Seminar notes: an antibody Fv on a charged face of a polyketide cyclase

Arg38 is the residue to look at first. It sits on a strand of our target, a polyketide cyclase from Pseudomonadota, with the acidic residues Glu35 and Glu50 on strands nearby and Glu25 in a loop. A second patch, around Trp18 and Leu22 on a helix, is much greasier. So the site asked a binder for charge in one place and for hydrophobic surface in another.

The binder was an antibody Fv, with a heavy chain (HC) and a light chain (LC). Residues were numbered sequentially along each chain, not by an antibody scheme. All structures and verdicts here are a prediction model's reading of the interface, not laboratory results.

Target sequence: MKTVHVEARTLAPAAEIWRLWLDVENSPQWDTDVEWSRMNGPFSVGHRGEFKLKNGPRLSFVLDEVREQQSYANTVRFFPGFHVRFTHEIRRGSGKGIVVQHGAQFSGPLAPILGLVLRKKIHAALSLAMKNMVALAERRPQPAASQAA

Starting binder: VH: DVQLQESGPSLVKPSQTLSLTCSVTGDSNSYGRWSWIRKFPGNRLEYMGFVYGDGKTFYNPSLKSRISITRDTSKNQYYLDLNSVTTEDTATYYCANRGLSYWGQGTLVTVSA VL: DIVLTQSPATLSVTPGNSVSLSCRASQSVSLYLHWYQQKSHESPRLLIKYVYSLESGIPSRFSGSGSGTDFTLSINSVETEDFGMYFCQQSYNFPYTFGGGTKLEIK

Predicted starting complex, target first:
Amino acid sequence: MKTVHVEARTLAPAAEIWRLWLDVENSPQWDTDVEWSRMNGPFSVGHRGEFKLKNGPRLSFVLDEVREQQSYANTVRFFPGFHVRFTHEIRRGSGKGIVVQHGAQFSGPLAPILGLVLRKKIHAALSLAMKNMVALAERRPQPAASQAA
Amino acid sequence: DVQLQESGPSLVKPSQTLSLTCSVTGDSNSYGRWSWIRKFPGNRLEYMGFVYGDGKTFYNPSLKSRISITRDTSKNQYYLDLNSVTTEDTATYYCANRGLSYWGQGTLVTVSA
Amino acid sequence: DIVLTQSPATLSVTPGNSVSLSCRASQSVSLYLHWYQQKSHESPRLLIKYVYSLESGIPSRFSGSGSGTDFTLSINSVETEDFGMYFCQQSYNFPYTFGGGTKLEIK
Repeated sequence: MKTVHVEARTLAPAAEIWRLWLDVENSPQWDTDVEWSRMNGPFSVGHRGEFKLKNGPRLSFVLDEVREQQSYANTVRFFPGFHVRFTHEIRRGSGKGIVVQHGAQFSGPLAPILGLVLRKKIHAALSLAMKNMVALAERRPQPAASQAA
Repeated sequence: DVQLQESGPSLVKPSQTLSLTCSVTGDSNSYGRWSWIRKFPGNRLEYMGFVYGDGKTFYNPSLKSRISITRDTSKNQYYLDLNSVTTEDTATYYCANRGLSYWGQGTLVTVSA
Repeated sequence: DIVLTQSPATLSVTPGNSVSLSCRASQSVSLYLHWYQQKSHESPRLLIKYVYSLESGIPSRFSGSGSGTDFTLSINSVETEDFGMYFCQQSYNFPYTFGGGTKLEIK
């Protein structure tokens, strides 16, 4: 299985990163390749969502991992034989703050070929989205009580 | 920036249809959720329903047989129709978007003979 | 429908003191709990999204906490502009619902 990952370090709280992920309908604020996105139910395992790429298709996804303020993953079926699992993780870095990781895992019979063809484009899209998301998280004001956590 | 304004009649007779328009100016999220909320006398808020930019709707079950929410994307307008009103439908009606981050000013609708 | 119960119904406070407003859900709503302020003759204003995320332009004296079924809105050092109604709202399951509100008034 081929994977693509991007990481960023930030002093933003894990809770603010989690909030940005949780707020699916506003993800185009930072994921600028997305025209719109939505959940068809709660943000929990087994529930589905939809999104539209600005210069691409309307796609559906299913959440297959949700760990509050730690990680989540959603699988997109682009067409039969090609699936991409998008991963989102928060972890402690070696210094102050957190490390945020976005990733893509290619699967299905066509994944070896299409993973190679799409890898650079997906890496670029993930990198831009990460930069924008972290910038948003770092601009948000911090409630006094939440800083103790 | 984004402004929402409700318009429509302030007085409706029982059994008639209440029809309201939400006009949006400025930056709009045409693909997001466009909601109608009402506030009854006594400060009780009710989330009536919403429409997505692609026309998919979700209605509060308490109103499902009477409510219709529609849109005209070319005019950047969203509509509420509530059929067969009674005096219990007297409320201030609001439109809202972006996860209820932006609200209209509200319009009081009185249902009275 | 998920019922949100707010307490107290009315809270009298002298400006400068701190207060906490409670919202209890009839079942878990995870982090899908939001807080609004409504002053007389105004529209509701979103204060806090997803339990603890302060909306842009909202003073830092406002904060939120809780999870699951029990949630709290805290106002540190209440100012005269803070008096009015406060509502919680869940977006976990449709129909989305509001609490009955807490009136914050001058003592």

In the starting model, HC lay over the charged strands, with Arg33 paired to Glu25 and Asp54 to Arg38 and Arg58. LC covered the helix and the neighbouring loops. This was our first reference, and each variant was compared with the best design up to that point.

The first variant carried two mutations, HC Y52K in CDR-H2 and LC Y50F in CDR-L2. It showed much reduced predicted binding to the target. In the reference, HC Tyr52 hydrogen-bonded to Glu25 and lay against Arg38, while LC Tyr50 hydrogen-bonded to Asp23 and packed against Arg19 and Leu22. The model could not place either replacement reliably. Lysine near Arg38 may have brought unwelcome like charge, but the two effects could not be separated. The reference stayed as it was.

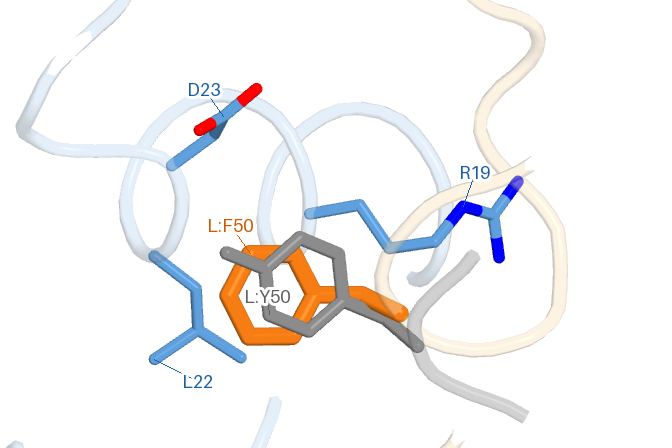
Close-up of LC Y50F with target residues Arg19, Leu22 and Asp23; the old side chain is gray, the new one orange and the target's residues blue. Throughout, dashed lines are the polar contacts of just the one model drawn; a bond that most other predictions lack is treated as absent in the text.

Next came HC D54E in CDR-H2 with LC L31Y in CDR-L1. The binder bearing this pair was predicted to underperform the running best by a wide margin. Glu54 kept the salt bridge to Arg38 but lost the one to Arg58. Tyr31 made only slight contact with Trp18, Leu22 and Glu68, where leucine had packed against Glu68. The binder also shifted, and HC Tyr52 lost its contacts with Glu25. The longer acid may have fitted the two arginines less well, though the tyrosine could equally have contributed. The reference was kept.

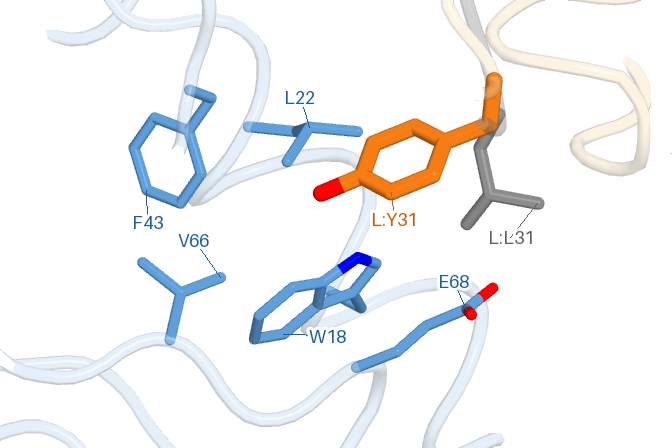
Close-up of LC L31Y with target residues Trp18, Leu22, Phe43, Val66 and Glu68.

The following variant had one mutation, LC N93D in CDR-L3. Predicted binding affinity following N93D turned out higher. Asn93 had only grazed Pro42 of the target, whereas Asp93 packed against it. Elsewhere, HC Lys56 gained a hydrogen bond to Asn40. A proline gives no obvious reason to prefer an acid, so the contacts explained this result only in part. N93D entered the reference.

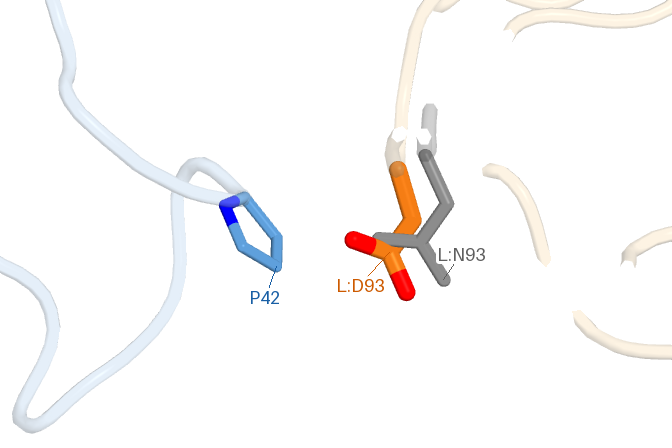
Close-up of LC N93D with target residue Pro42.

We returned to CDR-L2 with LC Y50R. Its status: predicted affinity strongly diminished versus the running best. Tyr50 had touched Arg19, Leu22 and Asp23. Arg50 formed a salt bridge with Asp23 but gave up the other two, and the binder settled in a different pose. A likely reason is that a positive side chain was poorly suited to a spot beside Arg19, even with an acid in reach. Tyr50 stayed.

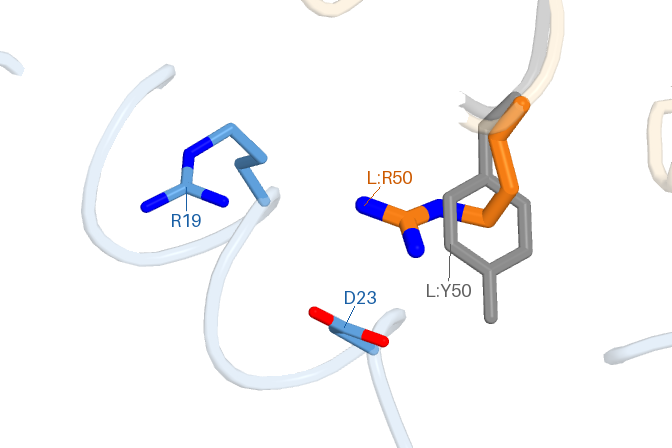
Close-up of LC Y50R with target residues Arg19 and Asp23, the old binder laid onto the new pose.

Then HC R33Y, in CDR-H1. Per the model, this mutation probably impairs recognition of the target, and severely. Arg33 had formed a salt bridge with Glu25. Tyrosine carries no charge to replace it, which is the simplest inference, and the model found no dependable position for the new side chain. The reference kept Arg33.

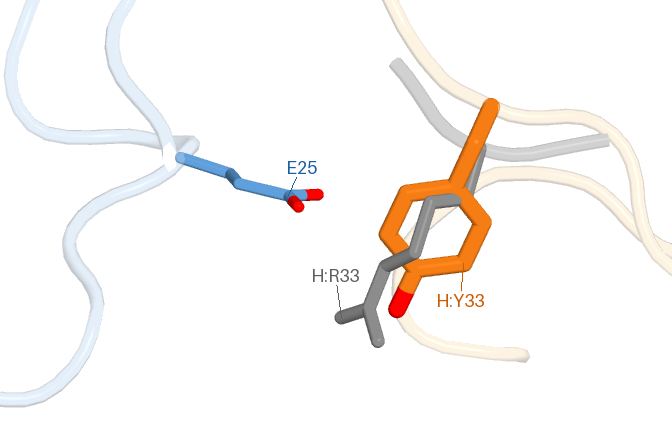
Close-up of HC R33Y with target residue Glu25, the variant laid onto the earlier design's pose.

The next mutation was LC Y52F, in CDR-L2. This variant showed improved predicted binding to the target. Tyr52 had rested on Ala15 alone, while Phe52 reached Ala15, Glu16, Arg19 and Pro143. There were costs nearby: LC Leu31 left Glu68, LC Tyr50 left Leu22, and LC Ser53 lost a hydrogen bond to Arg19. The less polar ring may have suited the alanine and proline, although those losses leave some doubt. Y52F joined N93D in the reference.

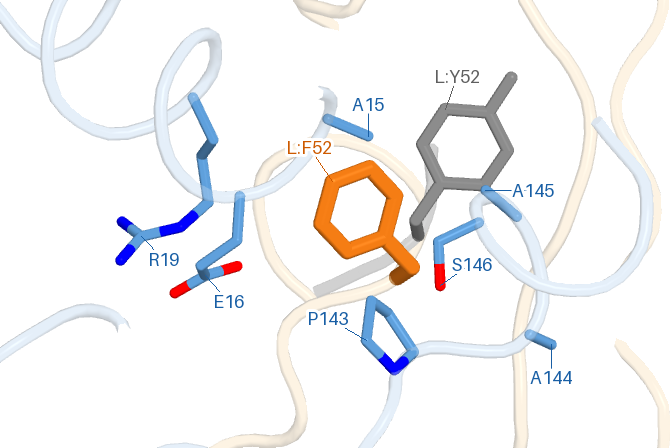
Close-up of LC Y52F with target residues Ala15, Glu16, Arg19, Pro143, Ala144, Ala145 and Ser146.

Two HC mutations followed together, Y31F in CDR-H1 and Y52N in CDR-H2. The binder bearing them was predicted to fall far below the running best. Tyr31 had hydrogen-bonded to Glu35 and packed against it and Trp36, and Tyr52 had contacted Glu25 and Arg38. Neither new residue was placed with any certainty. Asparagine is smaller than tyrosine and has no ring, so it probably covered less of the surface, but the share owed to each mutation was unknown. Both tyrosines remained.

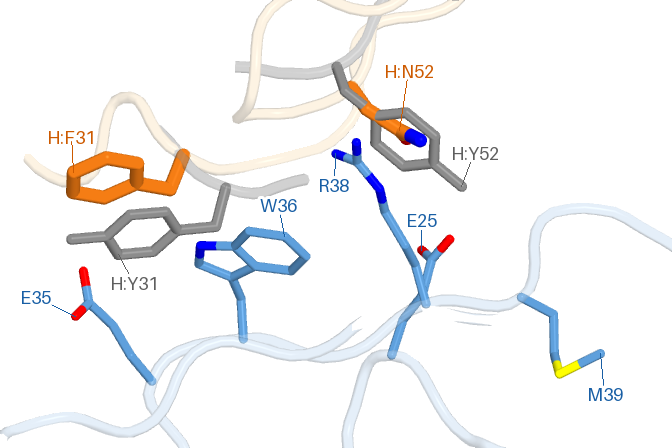
Close-up of HC Y31F and Y52N with target residues Glu25, Glu35, Trp36, Arg38 and Met39, the variant laid onto the earlier design's pose.

HC K56V, also in CDR-H2, was tried alone. Predicted binding affinity following K56V turned out much lower. Lys56 had made a salt bridge with Glu50 and a hydrogen bond to Asn40, despite sitting close to the like-charged Arg38. Val56 had little more than a passing contact with Arg38. Valine has no charge to offer Glu50, which probably mattered. The lysine was retained.

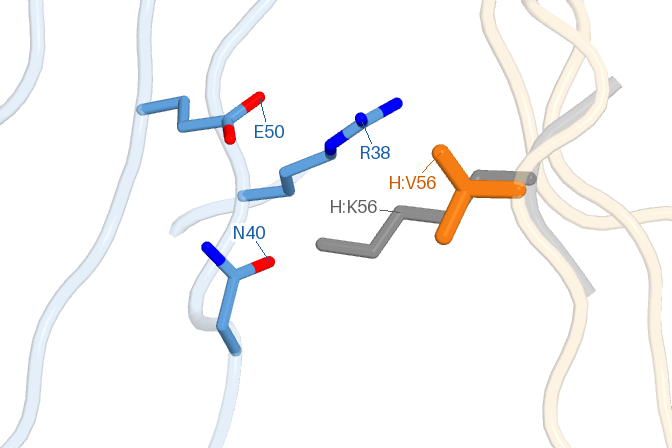
Close-up of HC K56V with target residues Arg38, Asn40 and Glu50.

In CDR-L1 the next mutation was LC S30D. Its status: predicted affinity greatly diminished versus the running best. Ser30 had hydrogen-bonded to Glu68. Aspartate would put a negative charge near that glutamate, so repulsion is a reasonable inference, though the model gave no trustworthy placement for Asp30. Ser30 stayed in the reference.

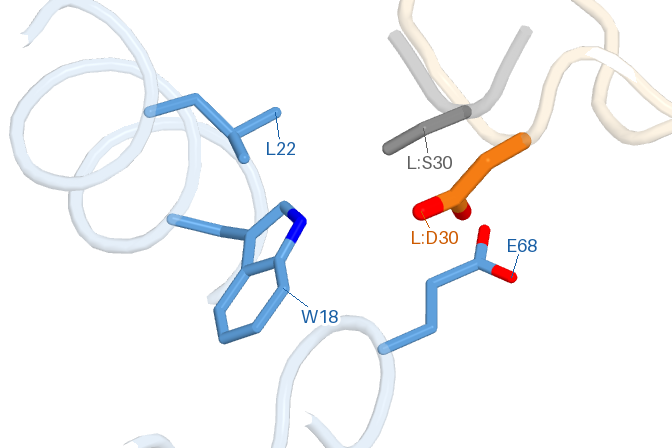
Close-up of LC S30D with target residues Trp18, Leu22 and Glu68.

Another pair came next, HC F58E in CDR-H2 and LC Y32P in CDR-L1. Per the model, the combination probably impairs recognition of the target, again severely. HC Phe58 had made only light contact with Asn40. LC Tyr32 had done more, with its side chain hydrogen-bonded to the backbone of Leu22 and its ring against Leu22 and Phe43. Proline has neither the hydroxyl nor the aromatic ring, a plausible cause, but the glutamate could not be cleared of blame. Neither new residue was positioned reliably, and the reference was unchanged.

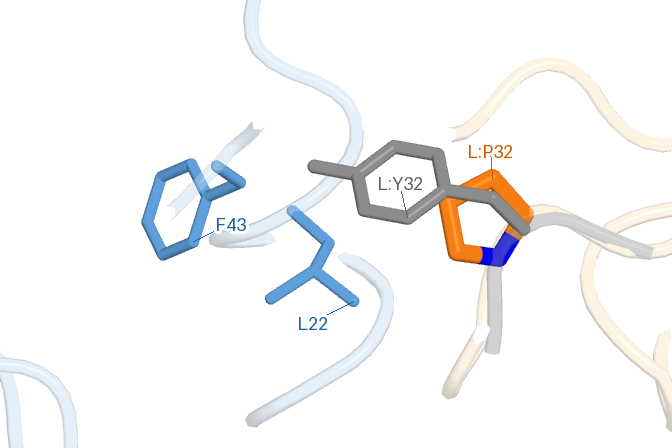
Close-up of LC Y32P with target residues Leu22 and Phe43, the variant laid onto the earlier design's pose.

HC Y52F then tested position 52 of HC by itself. The variant showed much reduced predicted binding to the target. Phe52 still lay against Glu25 and Arg38, but the hydrogen bond to Glu25 was gone, as expected without a hydroxyl. The pose shifted too. HC Lys56 lost Asn40 and Glu50, HC Asp54 came close to the like-charged Glu50, and LC Leu31 moved from Trp18 to Glu68. With so much moving, the missing hydroxyl was only a possible cause. Tyr52 was kept.

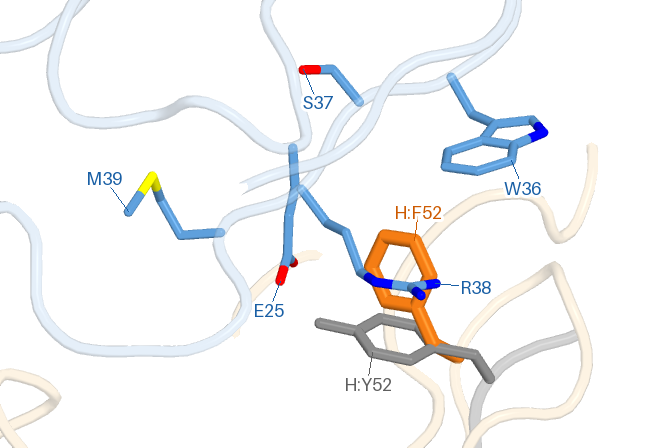
Close-up of HC Y52F with target residues Glu25, Trp36, Ser37, Arg38 and Met39.

The next variant combined HC G99Q in CDR-H3 with LC L31I in CDR-L1. The binder bearing both was predicted to outperform the running best. Gly99 had made no steady contact with the target, whereas Gln99 hydrogen-bonded to Asp23. Ile31 kept leucine's packing against Trp18 and Leu22 and added Arg19. A polar side chain near an acid and an aliphatic one on a greasy patch both make sense, but nothing here separated their contributions. Both mutations entered the reference.

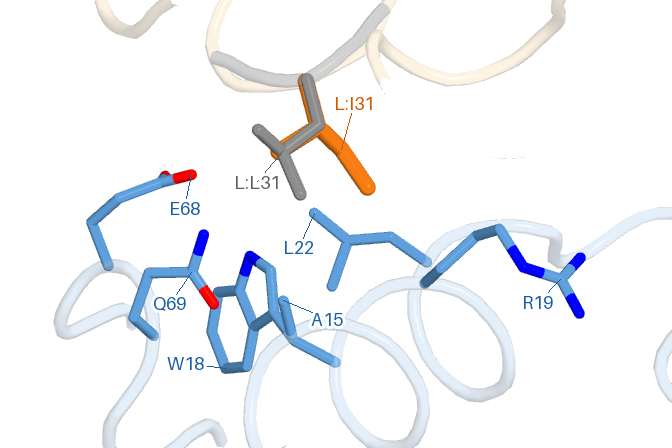
Close-up of LC L31I with target residues Ala15, Trp18, Arg19, Leu22, Glu68 and Gln69.

LC F52Y put tyrosine back at position 52 of LC. Predicted binding affinity following F52Y turned out about unchanged. Phe52 now rested on Ala15 and Ala144, and Tyr52 on Ala15 and Gln142. Both rings kept hold of Ala15, so the hydroxyl probably counted for little in this background. The reference kept phenylalanine.

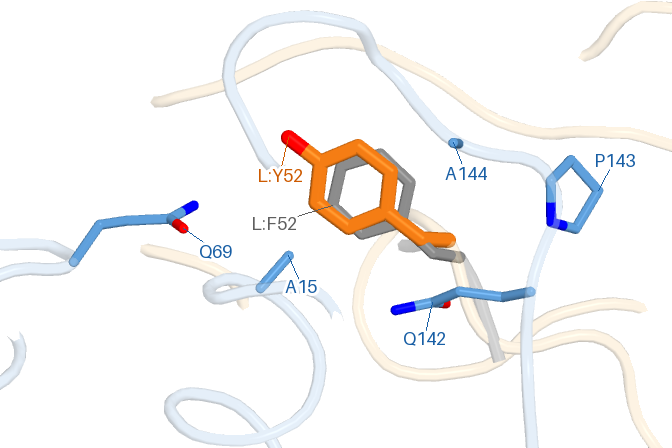
Close-up of LC F52Y with target residues Ala15, Gln69, Gln142, Pro143 and Ala144.

HC Y52F was then repeated, now in a reference that also held HC Gln99 and LC Ile31. Its status this time: predicted affinity roughly retained from the running best. The hydrogen bond to Glu25 disappeared again, and HC Lys56 again lost Asn40 and Glu50. Phe52, however, packed against Glu25 and Trp36 as well as Arg38, and that extra packing may have made up for the losses. The reference kept Tyr52.

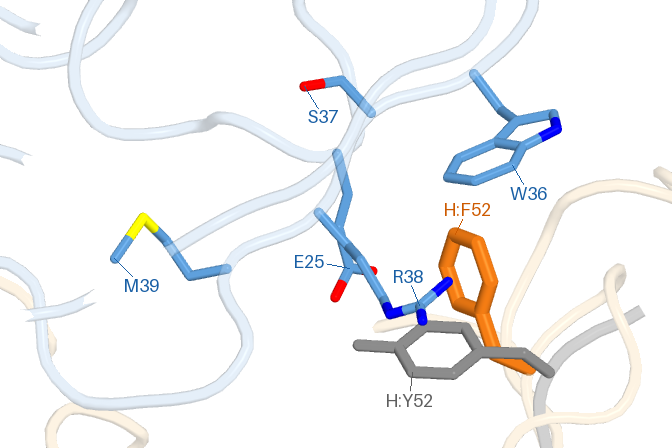
Close-up of HC Y52F with target residues Glu25, Trp36, Ser37, Arg38 and Met39.

HC D54S, in CDR-H2, followed. Per the model, this mutation probably impairs recognition of the target, by a large margin. Asp54 had bridged to both Arg38 and Arg58. Serine has no charge with which to answer two arginines, the likeliest reason, and its position could not be modelled with confidence. Asp54 remained.

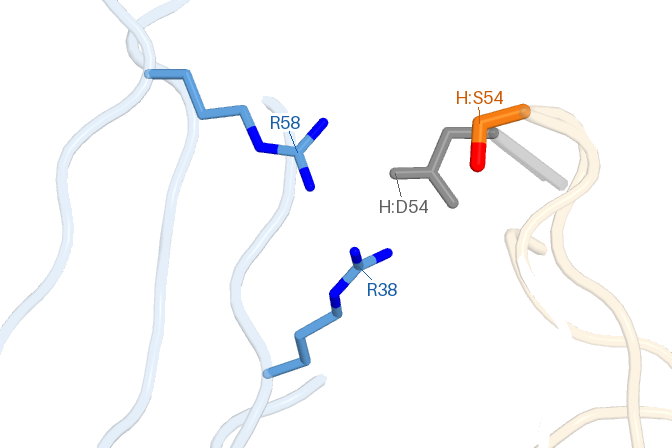
Close-up of HC D54S with target residues Arg38 and Arg58, the variant laid onto the earlier design's pose.

Two CDR-L1 mutations came next, LC S30H and LC Y32V. This variant showed much reduced predicted binding to the target. His30 kept the hydrogen bond to Glu68 and packed against it. Val32 touched Leu22 but lost Phe43 and the hydrogen bond to the backbone of Leu22. Farther off, HC Tyr52 lost its hydrogen bond to Glu25 and HC Lys56 its salt bridge with Glu50. Valine's lack of a ring and hydroxyl may explain much of this, though the histidine was never tested alone. The reference stood.

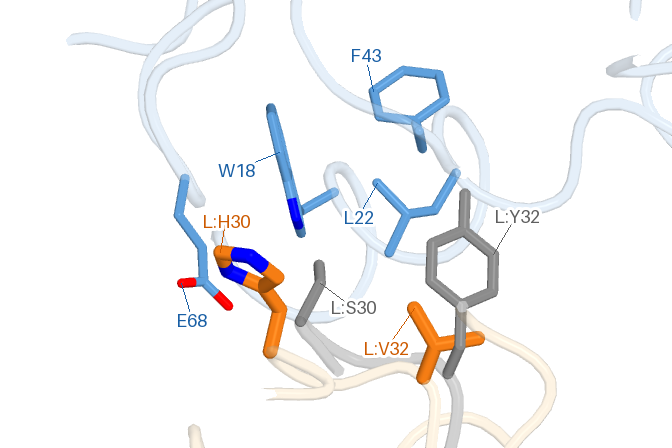
Close-up of LC Y32V and S30H with target residues Trp18, Leu22, Phe43 and Glu68.

Then came HC Y52Q in CDR-H2 with LC Y32H in CDR-L1. The binder bearing the pair was predicted to underperform the running best, once more by a lot. Two tyrosines were lost at once, one from each chain, and neither replacement could be placed reliably. Glutamine has no ring to lay against Arg38, a possible factor, but the pair could not be untangled. Both tyrosines stayed.

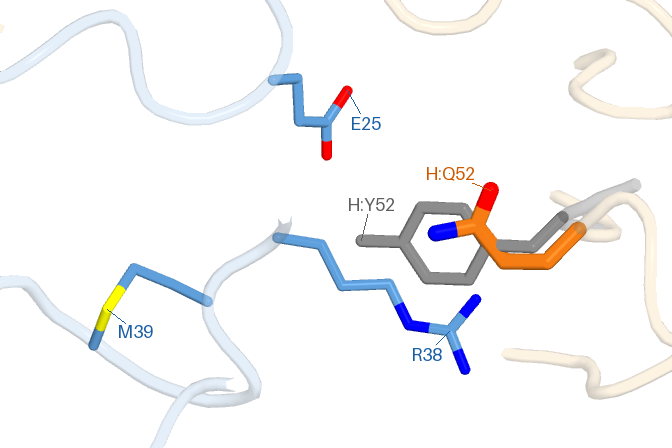
Close-up of HC Y52Q with target residues Glu25, Arg38 and Met39, the variant laid onto the earlier design's pose.

That closed the series. The best design overall was the reference carrying HC G99Q and LC L31I, Y52F and N93D. It was predicted to bind far better than the starting binder, and its modelled interface was a confident one.

Final binder: VH: DVQLQESGPSLVKPSQTLSLTCSVTGDSNSYGRWSWIRKFPGNRLEYMGFVYGDGKTFYNPSLKSRISITRDTSKNQYYLDLNSVTTEDTATYYCANRQLSYWGQGTLVTVSA VL: DIVLTQSPATLSVTPGNSVSLSCRASQSVSIYLHWYQQKSHESPRLLIKYVFSLESGIPSRFSGSGSGTDFTLSINSVETEDFGMYFCQQSYDFPYTFGGGTKLEIK

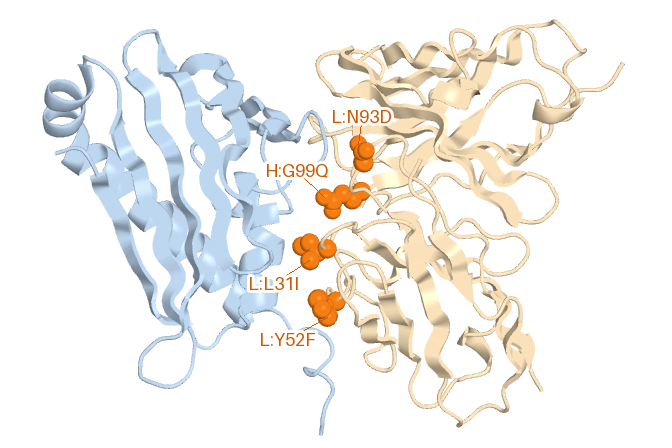
The whole final complex, with the target pale blue, the binder pale orange and the side chains that differ from the start shown as orange spheres.

So what does this target want from a binder? On the charged side, the predictions favor a positive residue at HC 33 for Glu25 and aspartate at HC 54 for Arg38 and Arg58. They also favor lysine at HC 56, near Glu50 and Asn40, although the second Y52F variant lost those lysine contacts without a predicted penalty. HC 52 seems to want an aromatic ring. Tyrosine was the safer choice, since phenylalanine matched it only in the later background, while lysine, asparagine and glutamine all failed in the model, each alongside another mutation.

On the helix side, the predictions favor tyrosine at LC 50 and LC 32. Arginine alone was poor at 50, while every change at 32 came as part of a pair. LC 52 took either phenylalanine or tyrosine against Ala15. LC 31 appears to suit an aliphatic side chain near Trp18 and Leu22, and HC 99 a polar one near Asp23, but those two gains arrived together. Aspartate at LC 93 helped on its own, for reasons the contacts only partly show.

What to avoid, on these predictions, is an acid at LC 30 facing Glu68, a positive charge at LC 50 beside Arg19, and the loss of a charged partner at HC 33, 54 or 56.